# Designing a minibinder against an Actinomadura DUF5959 family protein

Target, a DUF5959 family protein from Actinomadura: MTNPAFPDLIDLADDLGDSVVLRISHAEDGCLVGEIEVRSPFVGGRLLEVIHPDCLDDWEVVLDDLARGDNTAWREGRDRNEIWIEEDEGGPLRVTVVDAAGSLASAELLIEVADDWLDDHYDRLDAVRDAWSGLVVSG

Starting binder: MKLEIVYLIIIEIKIGDREKKVILRFRNKEAFEEALKRYEKEAEESDLDVKISTEREYVFANN

All structures and binding changes here were computed, and none were measured in a lab.

## The second strand and the helix

The first design changed lysine 21 to leucine, glutamate 42 to serine, leucine 48 to tyrosine and isoleucine 52 to glutamate. Glu42 and Leu48 had rested on the target's Phe42 and Pro41, respectively; the others made only glancing contacts. As a result, much predicted affinity was lost. No reliable pose emerged to show why, and the starting binder remained the baseline.

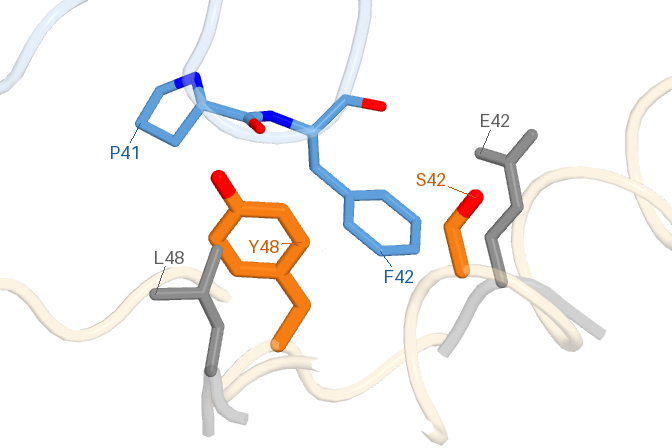
Tyr48 and Ser42 overlaid on the earlier pose near target Pro41 and Phe42, with old side chains gray, new ones orange and target residues blue. Only one of the repeated predictions is pictured each time, with dashes for its possible hydrogen bonds; the text follows the consensus of the predictions, so the two can differ.

Next came valine 22 to threonine, isoleucine 23 to methionine, arginine 27 to lysine and tyrosine 39 to tryptophan. In that order, they had touched the target's Val43 and Leu109, Glu108, Leu104, and Phe42 and Val43. The target was predicted to find this a looser partner. Met23 and Trp39 kept their contacts, but Thr22 and Lys27 only grazed the target, and binder Arg25 lost its salt bridge to target Glu108. Poorer packing and charge pairing may both have contributed.

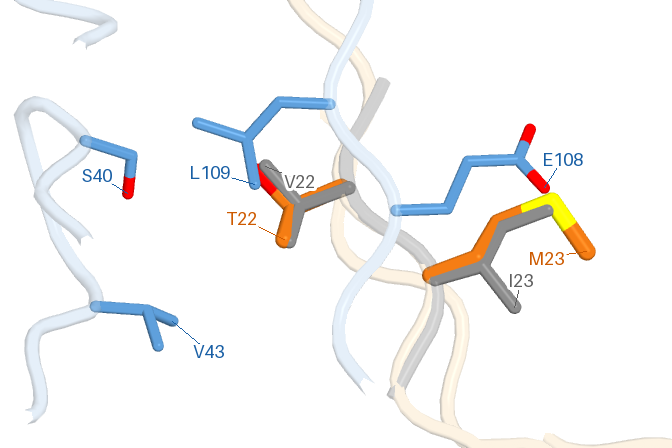
Met23 and Thr22 near target Val43, Glu108 and Leu109.

Another design combined arginine 25 to proline, arginine 27 to histidine, glutamate 42 to aspartate and isoleucine 52 to glutamine. Besides its salt bridge, Arg25 had paired backbones with target Ser106; the others lay by target Leu104 or Phe42. These mutations sharply reduced modelled binding, leaving no dependable pose. Proline lacks a backbone NH and distorts strands, making it a plausible suspect.

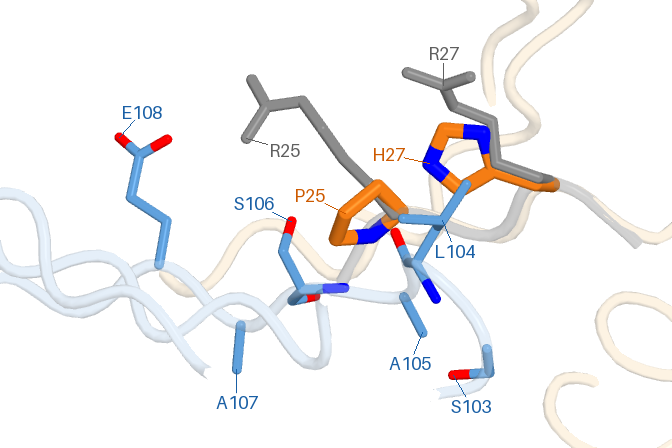
Pro25 and His27 overlaid on the earlier pose, beside target Leu104, Ser106 and Glu108.

Glutamate 42 to aspartate returned with leucine 48 to arginine, at the contacts with target Phe42 and Pro41. Relative to the baseline, this did essentially nothing to predicted binding. Both contacts survived, suggesting that these positions tolerated charged side chains.

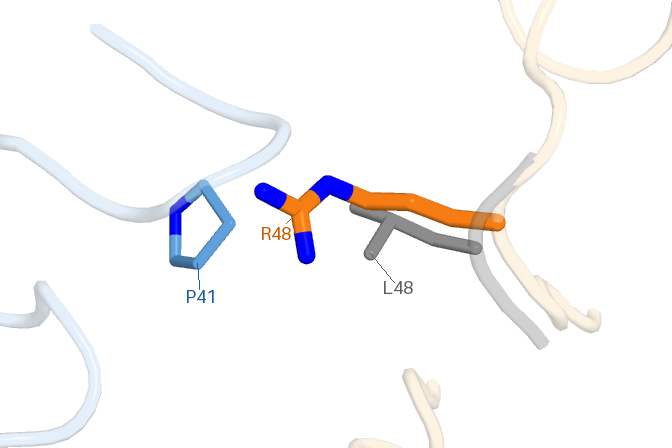
Arg48 beside target Pro41.

## The hairpin facing the target's Leu16

Isoleucine 15 to leucine and arginine 27 to glutamine altered residues lying against target Leu16 and Leu104. Predicted affinity was neither gained nor lost. Both replacements kept those contacts, and binder Phe26 reached target Ala105. Position 27 apparently did not need its charge.

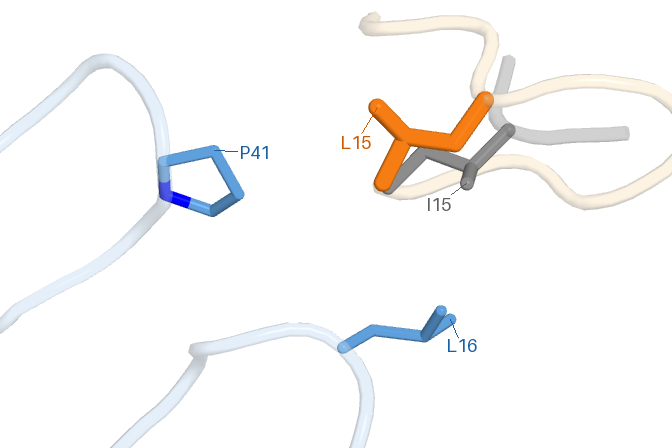
Leu15 near target Leu16 and Pro41.

The following design took isoleucine 13 to glutamine, lysine 20 to tyrosine, arginine 25 to serine and serine 46 to leucine. Lys20 had formed salt bridges with the target's Asp14 and Asp18, leaned on its Leu16 and hydrogen-bonded to its Leu110 backbone. Arg25 had bridged to target Glu108, while Ile13 and Ser46 skimmed target Phe42. The model gave the target a looser partner. Tyr20 retained only the Leu16 contact, and Ser25 traded its salt bridge for a hydrogen bond to target Ser106. Leu46 settled against Phe42, but the lost charge pairs probably mattered more.

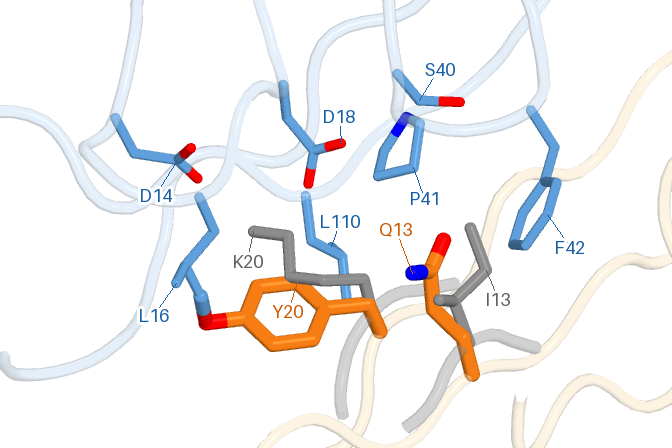
Tyr20 and Gln13 with target Asp14, Leu16, Asp18 and Phe42.

Isoleucine 15 to leucine, at the contact with target Leu16, was then paired with lysine 21 to arginine, which had brushed target residues 108 to 110. These did not alter predicted binding. Leu15 made lighter contact and Arg21 approached the target's like-charged Arg94, with no evident cost.

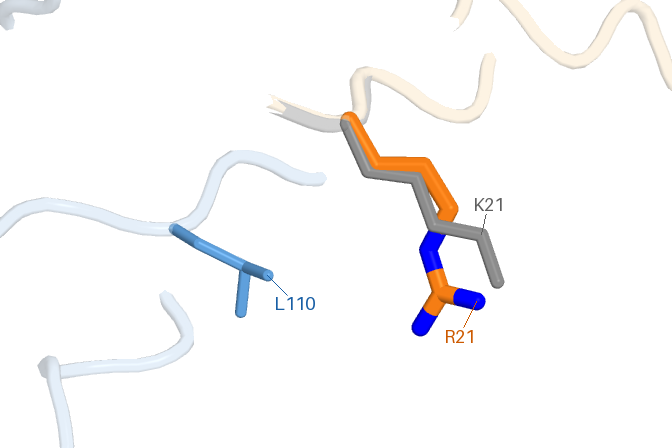
Arg21 near target Leu110.

## The second strand and the target's acidic residues

Lysine 20 to arginine, leucine 24 to methionine, arginine 25 to aspartate and serine 46 to glutamine came together. Lys20 and Arg25 had held salt bridges, Leu24 had nestled against target Val43 and Ala107, and Ser46 had skimmed target Phe42. The variant greatly reduced computed binding and gave no trustworthy pose. Asp25 might have repelled target Glu108, though no mutation was isolated.

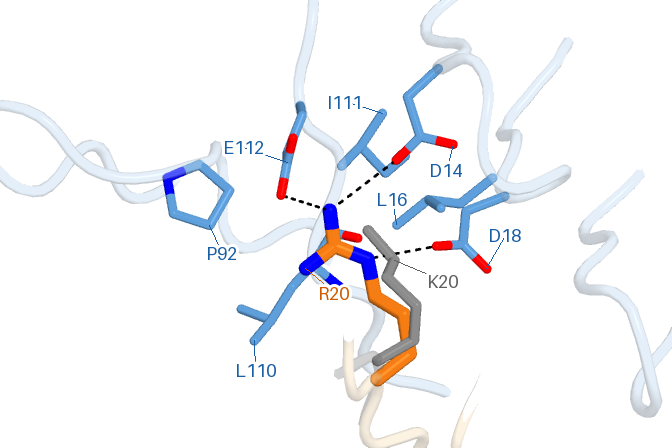
Arg20 near target Asp14, Asp18 and Leu110.

Lysine 20 to glutamate and arginine 25 to lysine changed the partners of target Asp14, Asp18 and Glu108. Predicted affinity was lost as a result. Glu20 faced the target's Asp14, Asp18 and Glu112, probably turning attraction into repulsion. Lys25 kept the backbone pairing but made no salt bridge, so positive charge alone seemed insufficient there.

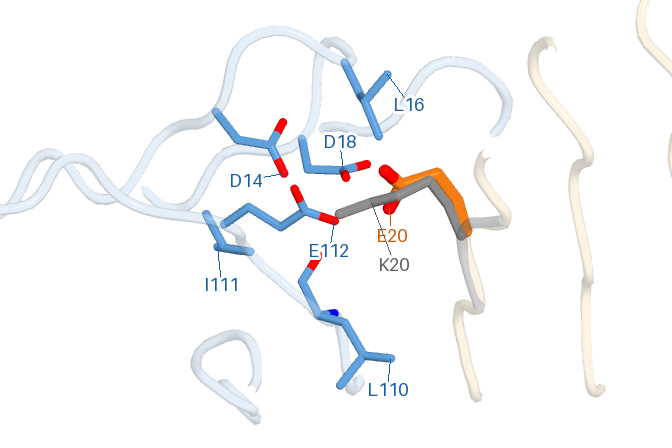
Glu20 among target Asp14, Asp18 and Glu112.

Next were isoleucine 15 to aspartate, arginine 18 to histidine, arginine 25 to tryptophan and glutamate 42 to lysine. Ile15 and Arg18 had covered target Leu16, with Arg18 also bridging to target Asp15 and Glu112. Arg25 had engaged target Glu108, and Glu42 target Phe42. The target was expected to find this a far looser partner. No convincing pose formed, perhaps because the binder had shed positive charge facing an acidic surface.

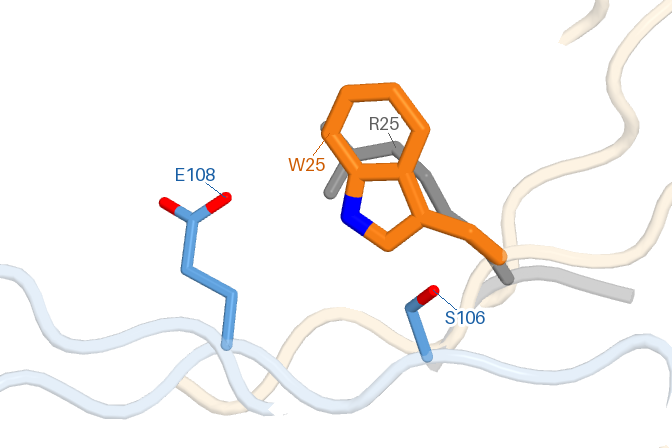
Trp25 near target Ser106 and Glu108.

Another design introduced isoleucine 23 to leucine, arginine 25 to glutamine, glutamate 42 to phenylalanine and alanine 43 to asparagine. The first pair had contacted target Glu108, and the second lay by target Phe42. Together they reduced predicted binding. Backbone pairing held, and the binder's Phe42, Asn43 and Ile52 all pressed against the target's Phe42. Gln25 made no salt bridge, a loss the extra packing apparently could not offset.

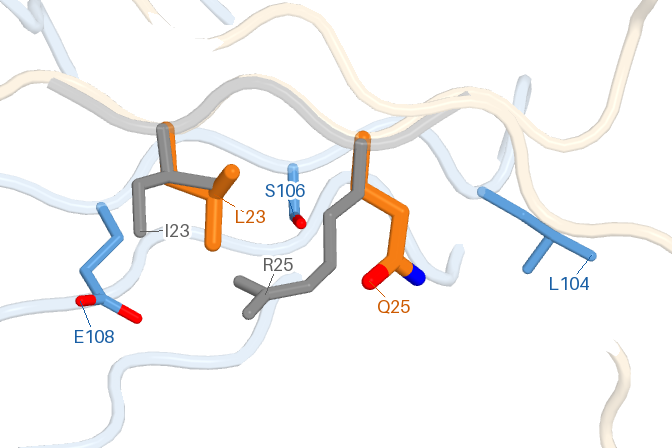
Leu23 and Gln25 beside target Ser106 and Glu108.

## The first strand and the periphery

Isoleucine 5 to leucine, isoleucine 13 to valine, glutamate 42 to aspartate and aspartate 49 to glutamate followed. Ile13 had grazed target Ser40 and Phe42, Glu42 had rested on that phenylalanine, and the others had no lasting target contact. This variant improved predicted binding and became the baseline, carrying all four mutations forward. Binder Ile15 now also reached target Pro41, but the mutated positions gained no contacts, leaving the cause unclear.

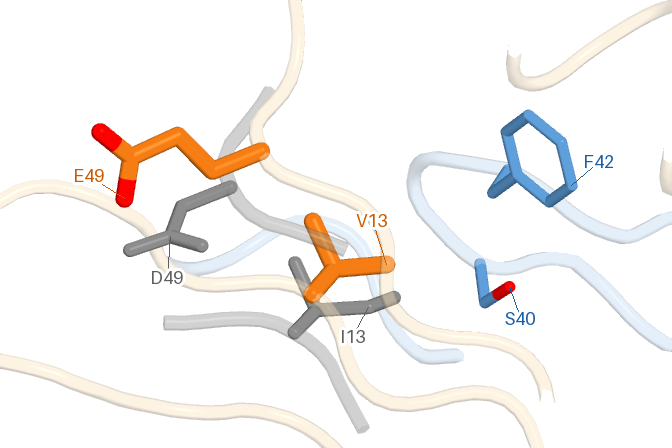
Val13 and Glu49, with target Ser40 and Phe42.

On that baseline came methionine 1 to glycine and isoleucine 15 to leucine. Met1 had no stable target contact, while Ile15 touched target Leu16 and Pro41. Predicted affinity was gained, and both mutations joined the baseline. The contacts did not explain it: Leu15 kept only Leu16, and binder Arg18 lost its bridge to target Asp15. Earlier designs containing Leu15 had shown no gain, so it could not simply take the credit.

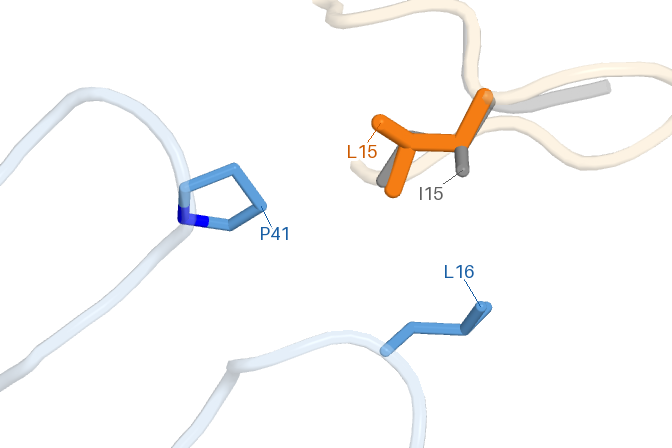
Leu15 with target Leu16 and Pro41.

Glutamate 55 to alanine and tyrosine 58 to tryptophan changed third-strand residues without persistent target contacts. The target was predicted to find this an unchanged partner. The replacements also stayed clear of the target, which probably explained the indifference.

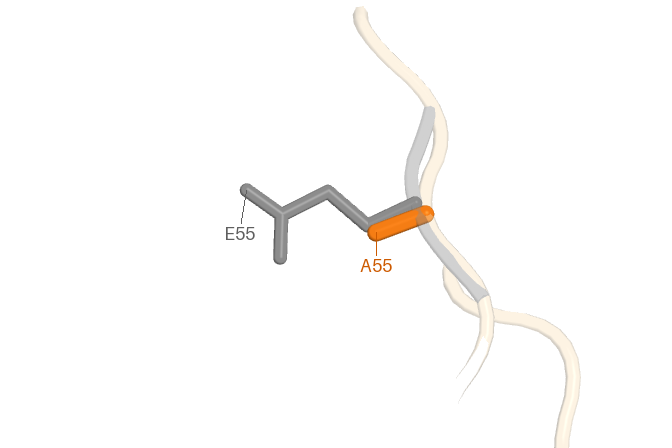
Ala55, with no target residue close enough to draw.

## Around the target's Phe42 and paired strand

Lysine 20 to glutamate reappeared with alanine 43 to glutamate, leucine 48 to phenylalanine and valine 50 to isoleucine. Lys20 had bridged to target Asp14 and Asp18, and the other three had packed around target Phe42. These mutations reduced modelled binding. Glu20 sat near the like-charged Asp18, while Glu43 and Phe48 drew away from Phe42. Binder Arg18 regained its bridge to target Asp15, but repulsion and poorer packing probably outweighed it.

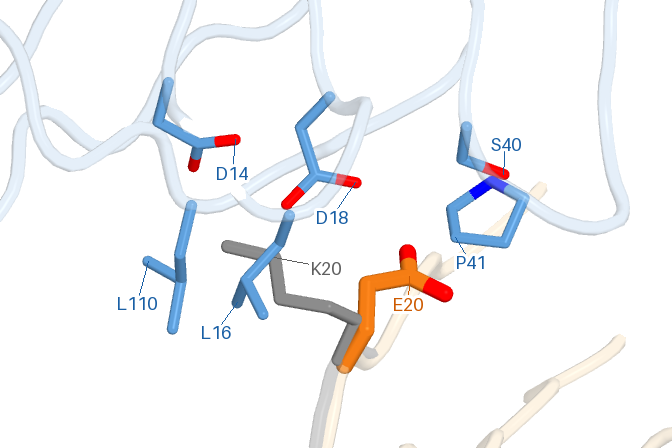
Glu20 near target Asp14, Asp18 and Pro41.

Phenylalanine 26 to tyrosine and arginine 27 to glutamine involved a contact with target Ala105 and a faint one with target Leu104. They did essentially nothing to predicted binding and were not kept. Tyr26 preserved the ring's packing and Gln27 lay against Leu104, suggesting that this end tolerated modest changes.

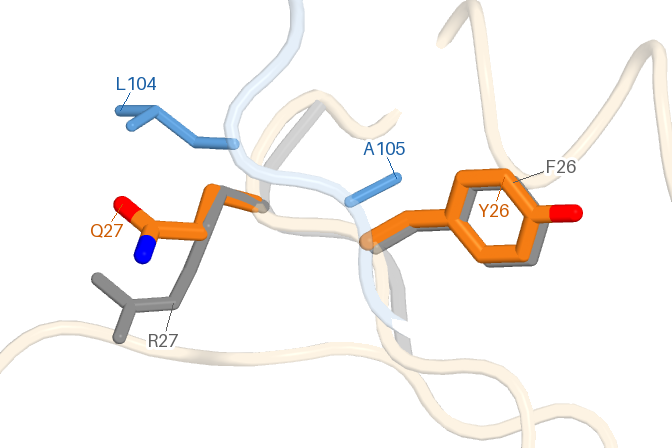
Tyr26 and Gln27 beside target Leu104 and Ala105.

Then came isoleucine 11 to valine, isoleucine 23 to aspartate, leucine 24 to tryptophan and phenylalanine 26 to leucine. Ile11 had touched target Phe42 and Val43, and the others target Glu108, Ala107 and Ala105, respectively. Much predicted affinity was lost, and no credible pose remained. Asp23 may have repelled Glu108, or bulky Trp24 may have crowded the paired strands.

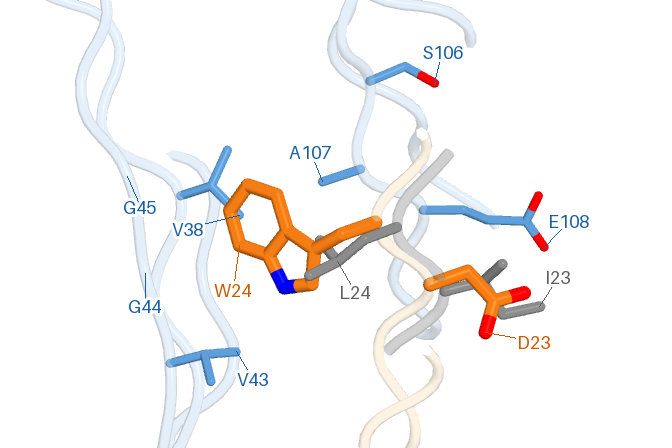
Trp24 and Asp23 near target Val43, Ala107 and Glu108.

## What the target wants

The best design carried Gly1, Leu5, Val13, Leu15, Asp42 and Glu49. It had a confidently modelled interface and was predicted to bind far better than the starting binder.

Final sequence: GKLELVYLIIIEVKLGDREKKVILRFRNKEAFEEALKRYEKDAEESDLEVKISTEREYVFANN

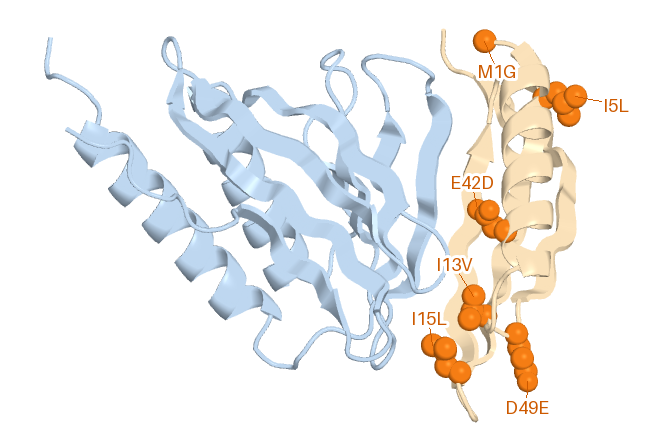
The final complex, with the target pale blue, the binder pale orange and side chains differing from the start as orange spheres.

The predictions favored a binder strand pairing through residues 23 and 25 with the target's Glu108 and Ser106, supported by positive side chains: Lys20 for target Asp14 and Asp18, Arg25 for target Glu108, and Arg18 for target Glu112. Every design replacing Lys20 or Arg25 fared worse, although neither was ever changed alone.

They also favored hydrophobic packing, with Leu15 on target Leu16, Leu24 and Phe26 on target Ala107 and Ala105, and Ile11, Tyr39, Ala43, Leu48 and Val50 around the target's Pro41, Phe42 and Val43. Binder positions 21, 27, 42 and 48 accepted some polar replacements.

The predictions argued against acidic residues at binder positions 20, 23 and 25, proline in the pairing strand and great bulk at position 24, though each was tested only alongside other mutations.